Student: Which surface does this antibody Fv cover on its target, a PemK/MazF family toxin from Alphaproteobacteria?

Target: MPTFKAGDIVRVPFPYTDRNTRQHRPALVVSDGAIGDNGDLLWVLMITSAENKRWAGDVSIPLHEEAGLPVASVIRPVKVATIEVLHADRLGQVTPAILENVRREIRTVLKK

Starting Fv: VH: QITLKESGPTLVKPTQTLTLTCSFSGFSLSTPGMGVGWIRQPPGKALEWLALIGRKNSKIHTTSLKTRLTISKDTSKNQVVLTMTNMDPVDTATYYCARLIIDEEYEDLALDIWGQGTTVTVSS VL: ELVLTQPPSVSAAPGQKVTISCSGSSSNDLTDPVSWYQQLPGTAPKLLIYDDNKRPSGIPDRFSGSKSGTSATLGITGLQTGDEADYYCGTARLLLGYGVFGGGTELTVL

Backbone model:
């Protein structure tokens, strides 16, 4: 079973809010590796392309090729999912600076 | 009315570089979700993706041809240009450009309006 | 690396229905959204179905799409001689960096 860590970019069957099916797309691991009673879950954030409209709180991935992505991309912290480790394939990783920016956005959403 | 039209040479010699221009009207690459794709079809054979470009310059090239293909856009002229180096007789095909619609959330791609195509023959 | 496999040909009589399959190469479910294209003889392809089952404006409802398990299916009812064409399934994924077409299916209306 592959191991993952916060900052890894993974290909996962991401659940969409307006579809009944999950499609594979890149996502950012934000949990401290695998979580859950059996160590079989990940918390991930949606990654989308820079081609679409930016949302508030999106975090850019400036060196997308070094991160393992084919196109200029952003992380969307407000789109979170729980994914089974077995369904994730590693694509790459973000820098620690980008991960900290993402954590800052998550903290902003959680304060209330 | 949305239209796309391919232009360029119809006869190219082996080793030469092919440059094709897609000129379109009725939409703009400045609009979110818009792009252009290039597809070819050898005589009697299946459609084959070549490359695509989005409004913010995201590009995908078919892996087997990645070192031979260049795609670029000129948004103000409503044009997308495909360049393919080191042409060979096996590259003889009809070349199409088509409008690419990129879904905002899912980023699924569909080719909803196609040009009529241009046939390029690679022969000495 | 996704490969989409279609039968090379199908046939049916006018007025009947036909289905054309498009199978993914993975043992897992085909999760990529599928589009279908019609190519009449001597013409450019035309989009019939996108996002598995949606029809663009101007496509009659006798054309339908579905997806289940490892394959997608194009359905055509009320066949007409003008439906004789090649049919291609395809998908393209910007964030995953690929695009692919099936090998095409020749529909004959006898």
């Amino acid at each position: 079973m592959p191991t993952f860590k916060a900052g890894d970019i993974v290909r996962v069957p991401f659940p969409y809010t307006d579809r009944n099916t999950r499609q594979h797309r890149p996502a950012l691991v934000v949990s401290d590796g695998a979580i859950g009673d059996n160590g079989d879950l990940l918390w991930v954030l949606m990654i989308t392309s820079a081609e679409n409209k930016r949302w508030a709180g999106d975090v850019s991935i400036p060196l997308h090729e070094e991160a393992g992505l084919p196109v200029a991309s952003v992380i969307r912290p407000v789109k979170v999912a729980t994914i089974e480790v077995l369904h994730a394939d590693r694509l790459g990783q973000v820098t620690p600076a980008i991960l900290e920016n993402v954590r800052r956005e998550i903290r902003t959403v959680l304060k209330k | 009315q949305i239209t796309l039209k391919e232009s360029g040479p119809t006869l190219v010699k082996p080793t030469q570089t092919l440059t094709l221009t897609c000129s379109f009207s009725g939409f703009s690459l400045s609009t979110p979700g818009m792009g252009v794709g290039w597809i070819r079809q050898p005589p009697g054979k299946a459609l084959e993706w070549l490359a695509l470009i989005g409004r913010k310059n995201s590009k995908i090239h078919t892996t087997s041809l990645k070192t031979r293909l260049t795609i670029s856009k000129d948004t103000s002229k409503n044009q997308v240009v495909l360049t393919m180096t080191n042409m060979d007789p096996v590259d003889t095909a009809t070349y199409y450009c088509a409008r690419l619609i990129i879904d905002e959330e899912y980023e699924d791609l569909a080719l909803d309006i196609w040009g009529q195509g241009t046939t390029v023959t690679v022969s000495s | 690396e996704l490969v989409l496999t279609q039968p090379p040909s199908v046939s049916a009589a006018p007025g009947q229905k036909v289905t054309i399959s498009c199978s993914g190469s993975s043992s897992n479910d085909l999760t990529d959204p599928v589009s279908w294209y019609q190519q009449l003889p001597g013409t450019a392809p035309k989009l019939l179905i996108y996002d598995d089952n949606k029809r663009p404006s101007g496509i009659p409802d006798r054309f339908s799409g579905s997806k289940s398990g490892t394959s997608a299916t194009l359905g055509i009812t009320g066949l007409q001689t003008g439906d004789e064409a090649d049919y291609y399934c395809g998908t393209a994924r910007l964030l995953l960096g690929y695009g692919v077409f099936g090998g095409g299916t020749e529909l004959t209306v006898l």

Tutor: It covers strands and loops around target Gln23 to Pro26, Thr48 to Asn52, and Val71. Numbering is sequential along each chain. All structures and binding effects here are computed, not measured, and may be mistaken.

Student: What about heavy-chain Gly54Leu/Tyr106Lys/Glu107Asp with light-chain Thr31Asp? Originally, Gly54 grazes target Glu51; Tyr106 touches target Tyr16, Asp18 and Arg19; Glu107 hydrogen-bonds to target Thr48, Ser49 and Asn52; and Thr31 to target His24.

Tutor: The calculation favors this variant, which becomes the incumbent. Leu54 rests against target Glu51, Lys106 bonds through its backbone to target Arg25, and Asp31 adds a bond to target His24's backbone. Asp107 keeps its partners and gains a salt bridge with target Arg25. Any of these could contribute.

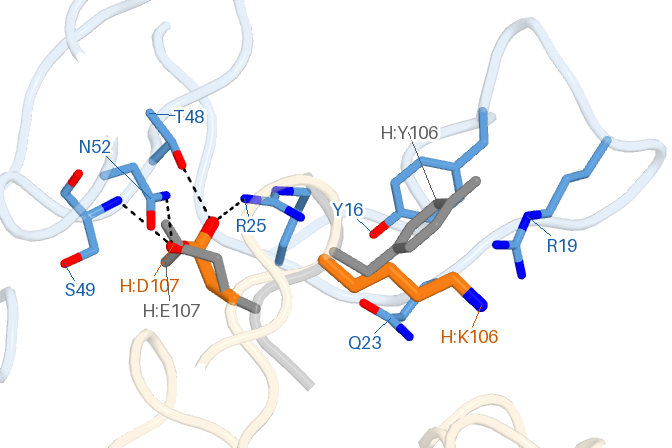
Heavy-chain Tyr106Lys/Glu107Asp (old side chains gray, new orange) near target Tyr16, Arg25 and Thr48 (blue). Each close-up shows one of several predicted models, with close polar atoms joined by dashes; a bond that most other predictions lack is treated as absent in the text.

Student: And heavy-chain Asn57Asp? Its backbone hydrogen-bonds to target Glu51.

Tutor: The mutation is predicted to be neutral and is not kept. The bond persists, presumably because it needs only the backbone.

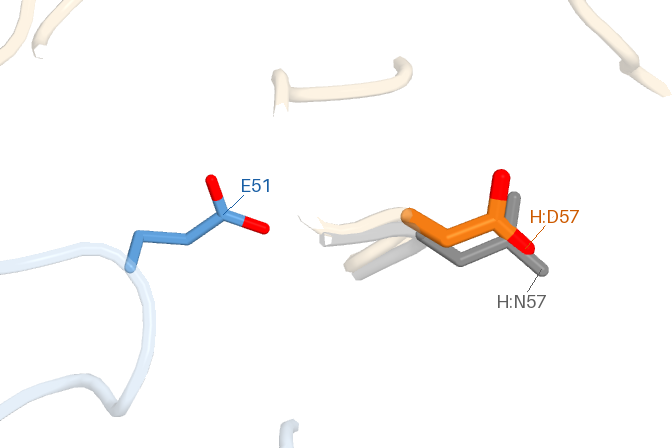
Heavy-chain Asn57Asp beside target Glu51.

Student: Take heavy-chain Asn57His/Lys59Trp/Glu105Ala with light-chain Leu95Lys. On the target, Asn57 bonds to Glu51, Lys59 skims Pro70 and Val71, Glu105 bonds to Arg25, and Leu95 lies against Pro26, Thr48 and Ser49.

Tutor: It is strongly disfavored. No reliable pose emerges, so contacts cannot explain why.

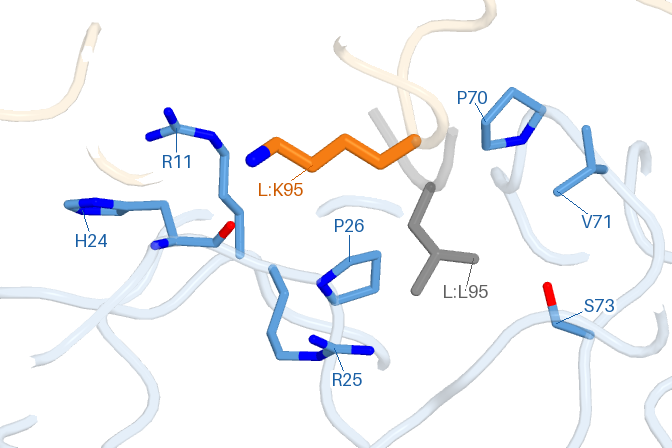
Light-chain Leu95Lys, overlaid on the earlier pose, near target Arg25 and Pro26.

Student: What of heavy-chain Arg55Lys/Ser58Asp/Glu105Arg/Asp108Thr? Arg55 and Ser58 hydrogen-bond to target Glu51, Glu105 to target Arg25, and Asp108 brushes target Gln23.

Tutor: Binding is predicted to weaken greatly. Asp58 loses serine's bonds and puts negative charge beside target Glu51. Repulsion is plausible, though that mutation is not isolated.

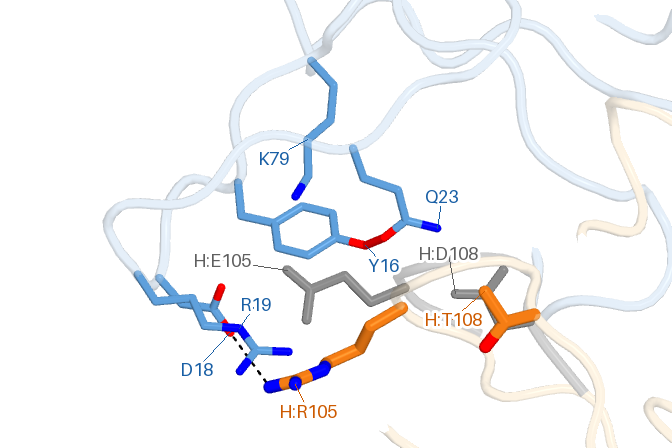
Heavy-chain Glu105Arg/Asp108Thr near target Asp18, Arg19 and Gln23.

Student: And heavy-chain Asn57His alone, at that backbone bond to target Glu51?

Tutor: It is inferior by the score. The bond disappears, perhaps because the ring shifts the loop where the smaller aspartate does not.

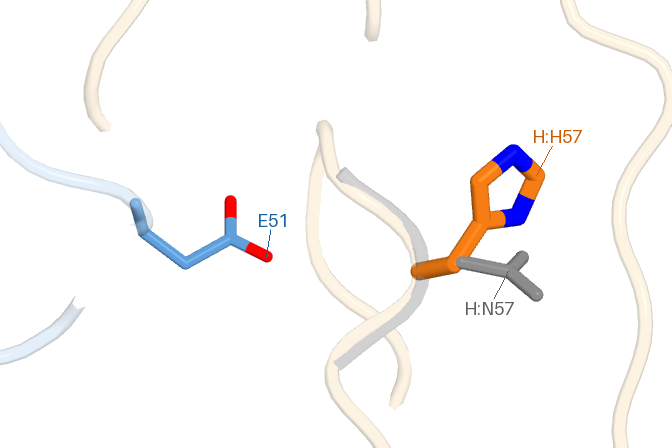
Heavy-chain Asn57His beside target Glu51.

Student: How about light-chain Leu95Ser, replacing the leucine against target Pro26, Thr48 and Ser49?

Tutor: That is predicted to be highly deleterious. Serine keeps only Pro26, probably being too small and polar to fill the space.

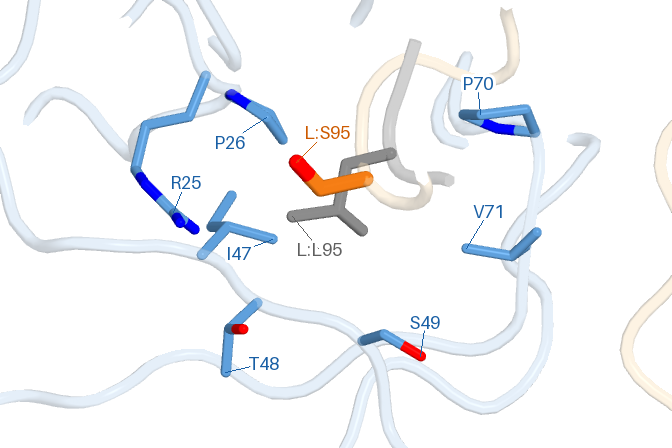
Light-chain Leu95Ser near target Pro26, Thr48 and Ser49.

Student: Consider heavy-chain Leu54Phe/Lys106Asp with light-chain Asp51Glu/Lys54Gly. Leu54 touches target Glu51, and Lys106 target Tyr16, Gln23 and Arg25. Light-chain Asp51 salt-bridges target Arg19, with Lys54 nearby.

Tutor: The calculation disfavors it. The Arg19 bridge goes, as does the one from heavy-chain Asp107 to target Arg25, so lost charge pairing may be responsible.

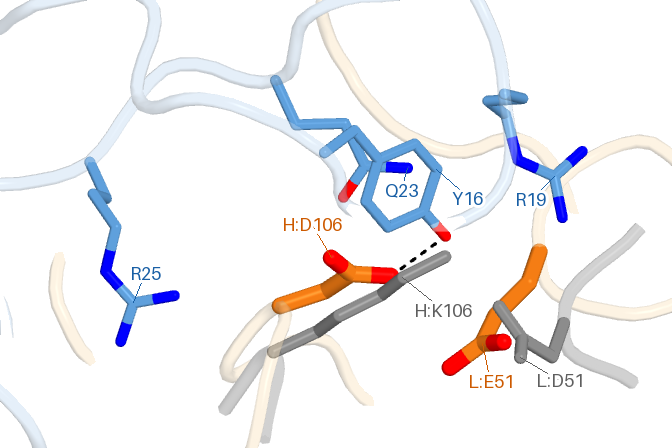
Heavy-chain Lys106Asp and light-chain Asp51Glu near target Tyr16, Arg19 and Arg25.

Student: What about heavy-chain Asp108Gln with light-chain Pro33Gly/Leu95Gln/Gly97Asn? On the target, Asp108 grazes Gln23, Pro33 leans on it, Leu95 meets Pro26, Thr48 and Ser49, and Gly97 skims Pro70.

Tutor: By the score, it is far inferior. Its placement is uncertain, leaving the cause open.

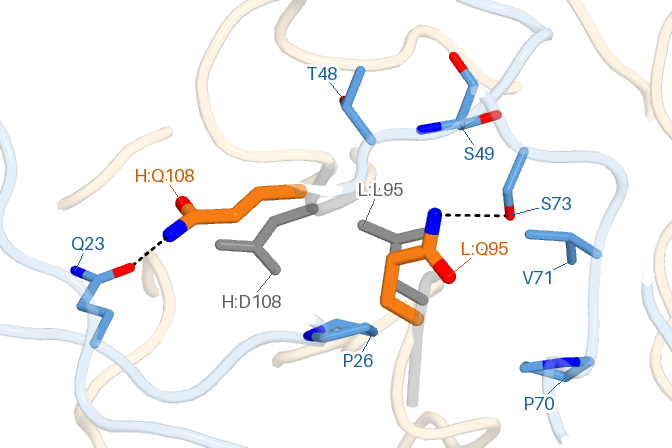
Light-chain Leu95Gln and heavy-chain Asp108Gln near target Gln23, Pro26 and Thr48.

Student: And the light-chain reversion Asp31Thr? Aspartate touches target Gln23 and hydrogen-bonds to target His24.

Tutor: The prediction is neutral, so Asp31 stays. Threonine also bonds to His24, which may suffice. The first variant's gain therefore probably comes from its heavy-chain mutations.

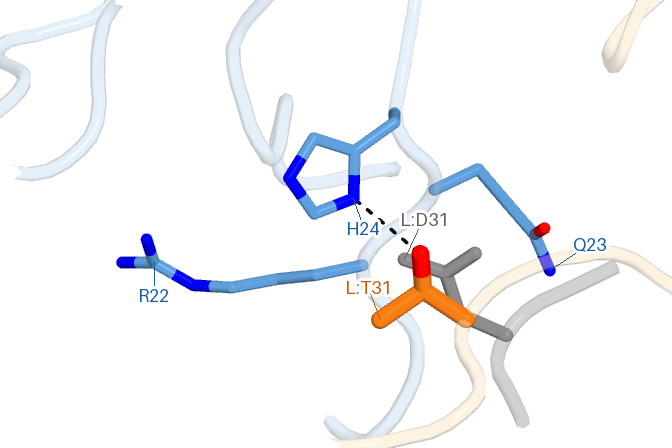
Light-chain Asp31Thr beside target Gln23 and His24.

Student: Take heavy-chain Leu54Lys/Asn57Ser/Glu104Leu with light-chain Gly97Leu. Leu54 and Asn57 contact target Glu51, Glu104 target Asn52, and Gly97, marginally, target Pro70.

Tutor: The calculation strongly disfavors this combination, and offers no dependable pose to interpret.

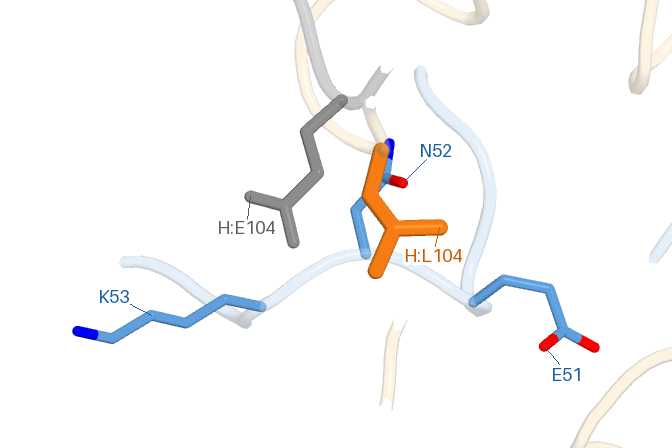
Heavy-chain Glu104Leu, overlaid on the earlier pose, near target Asn52 and Lys53.

Student: What of heavy-chain Lys56Arg/Asp107Ser with light-chain Asp31Glu/Leu95Ile? On the target, Lys56 contacts Ala50 and Glu51; Asp107 engages Arg25, Thr48, Ser49 and Asn52; Asp31 meets Gln23 and His24; and Leu95 covers the Pro26 patch.

Tutor: Predicted binding weakens sharply. Glu31 and Ile95 keep their partners, but Ser107 makes no lasting contact, and Arg56 approaches the likewise positive target Arg54. Losing the aspartate's network is a likely contributor.

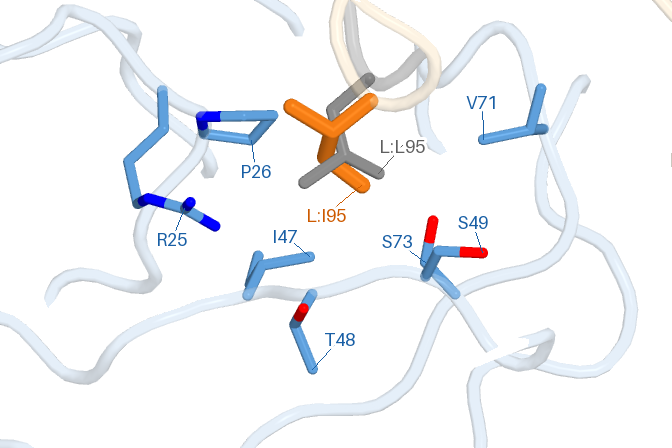
Light-chain Leu95Ile near target Pro26, Thr48 and Ser49.

Student: And heavy-chain Leu54Phe alone, where leucine rests against target Glu51?

Tutor: It is predicted to be very deleterious. Phenylalanine still touches Glu51, but heavy-chain Asp107 loses some contact with target Thr48 and Ser49. The ring may displace neighboring loops, though the contacts don't explain why the earlier combination containing it suffers less.

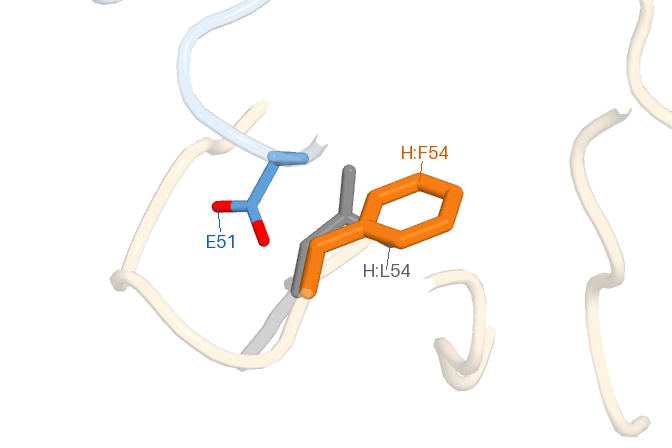
Heavy-chain Leu54Phe beside target Glu51.

Student: How does light-chain Gly97Phe fare? Glycine just reaches target Pro70.

Tutor: It scores as inferior. The ring gains no real hold on Pro70, and the small shifts elsewhere give no clear reason.

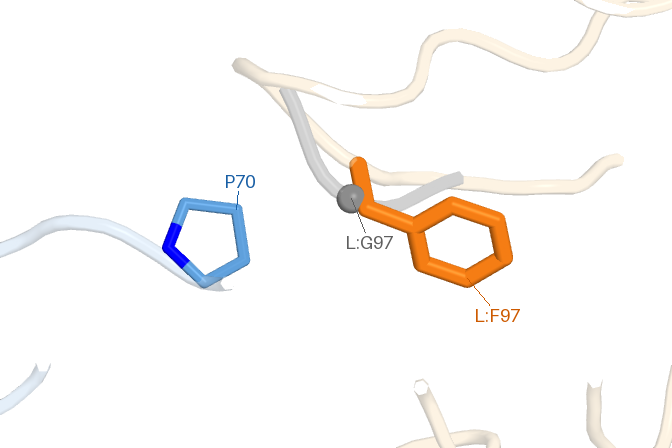
Light-chain Gly97Phe beside target Pro70.

Student: And heavy-chain Ile102Leu? Isoleucine grazes target Glu51 and Asn52.

Tutor: This is predicted to strengthen binding and becomes the incumbent. Leucine settles against Glu51, although heavy-chain Lys56 loses its bond to target Ala50. Branching farther from the backbone probably improves the fit against glutamate's nonpolar stem.

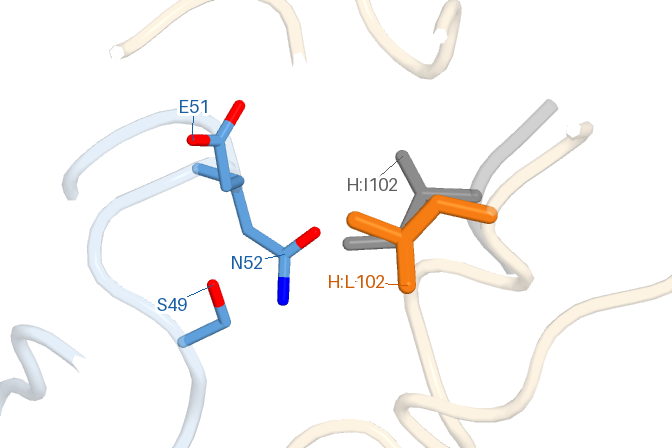
Heavy-chain Ile102Leu near target Glu51 and Asn52.

Student: What about light-chain Leu95Trp, again at target Pro26, Thr48 and Ser49?

Tutor: It is heavily disfavored. Tryptophan additionally reaches target Arg25, Pro70 and Val71, but light-chain Arg93 lets go of target Gln23, and light-chain Asp31 loses packing against target His24. Its bulk may push those neighbors away.

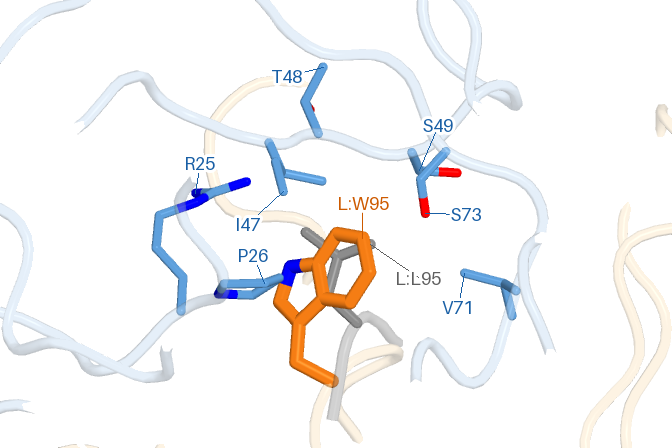
Light-chain Leu95Trp near target Arg25, Pro26 and Val71.

Student: Which design is best overall?

Tutor: The one carrying heavy-chain Gly54Leu/Ile102Leu/Tyr106Lys/Glu107Asp and light-chain Thr31Asp. It is far superior to the start by the score, with a confidently modelled interface.

Final Fv: VH: QITLKESGPTLVKPTQTLTLTCSFSGFSLSTPGMGVGWIRQPPGKALEWLALILRKNSKIHTTSLKTRLTISKDTSKNQVVLTMTNMDPVDTATYYCARLILDEEKDDLALDIWGQGTTVTVSS VL: ELVLTQPPSVSAAPGQKVTISCSGSSSNDLDDPVSWYQQLPGTAPKLLIYDDNKRPSGIPDRFSGSKSGTSATLGITGLQTGDEADYYCGTARLLLGYGVFGGGTELTVL

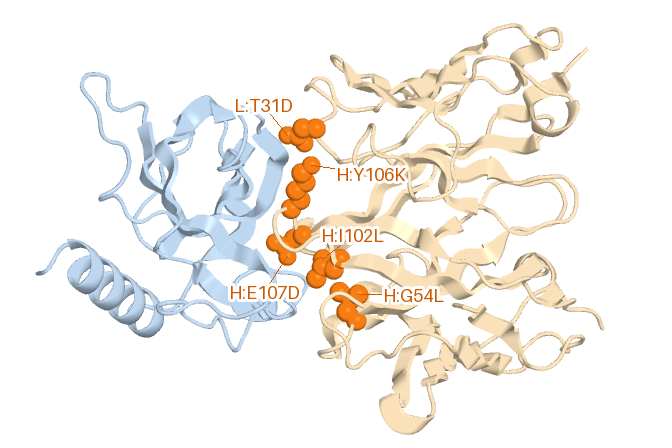
The final complex, with the target pale blue, the binder pale orange and mutated side chains as orange spheres.

Student: So what does this target want?

Tutor: The predictions favor leucines at heavy-chain 54 and 102 against target Glu51, which also takes hydrogen bonds from heavy-chain Ser58 and the backbone of 55 to 58. They favor a short acid at heavy-chain 107, linking target Arg25, Thr48, Ser49 and Asn52, though that evidence comes from combined mutations. Light-chain 95 prefers leucine against target Pro26, Thr48 and Ser49, while light-chain 31 can bond to target His24 with aspartate or threonine. The predictions argue against serine at light-chain 95, aromatic rings at heavy-chain 54 and 57 or light-chain 95 and 97, and probably an acid at heavy-chain 58.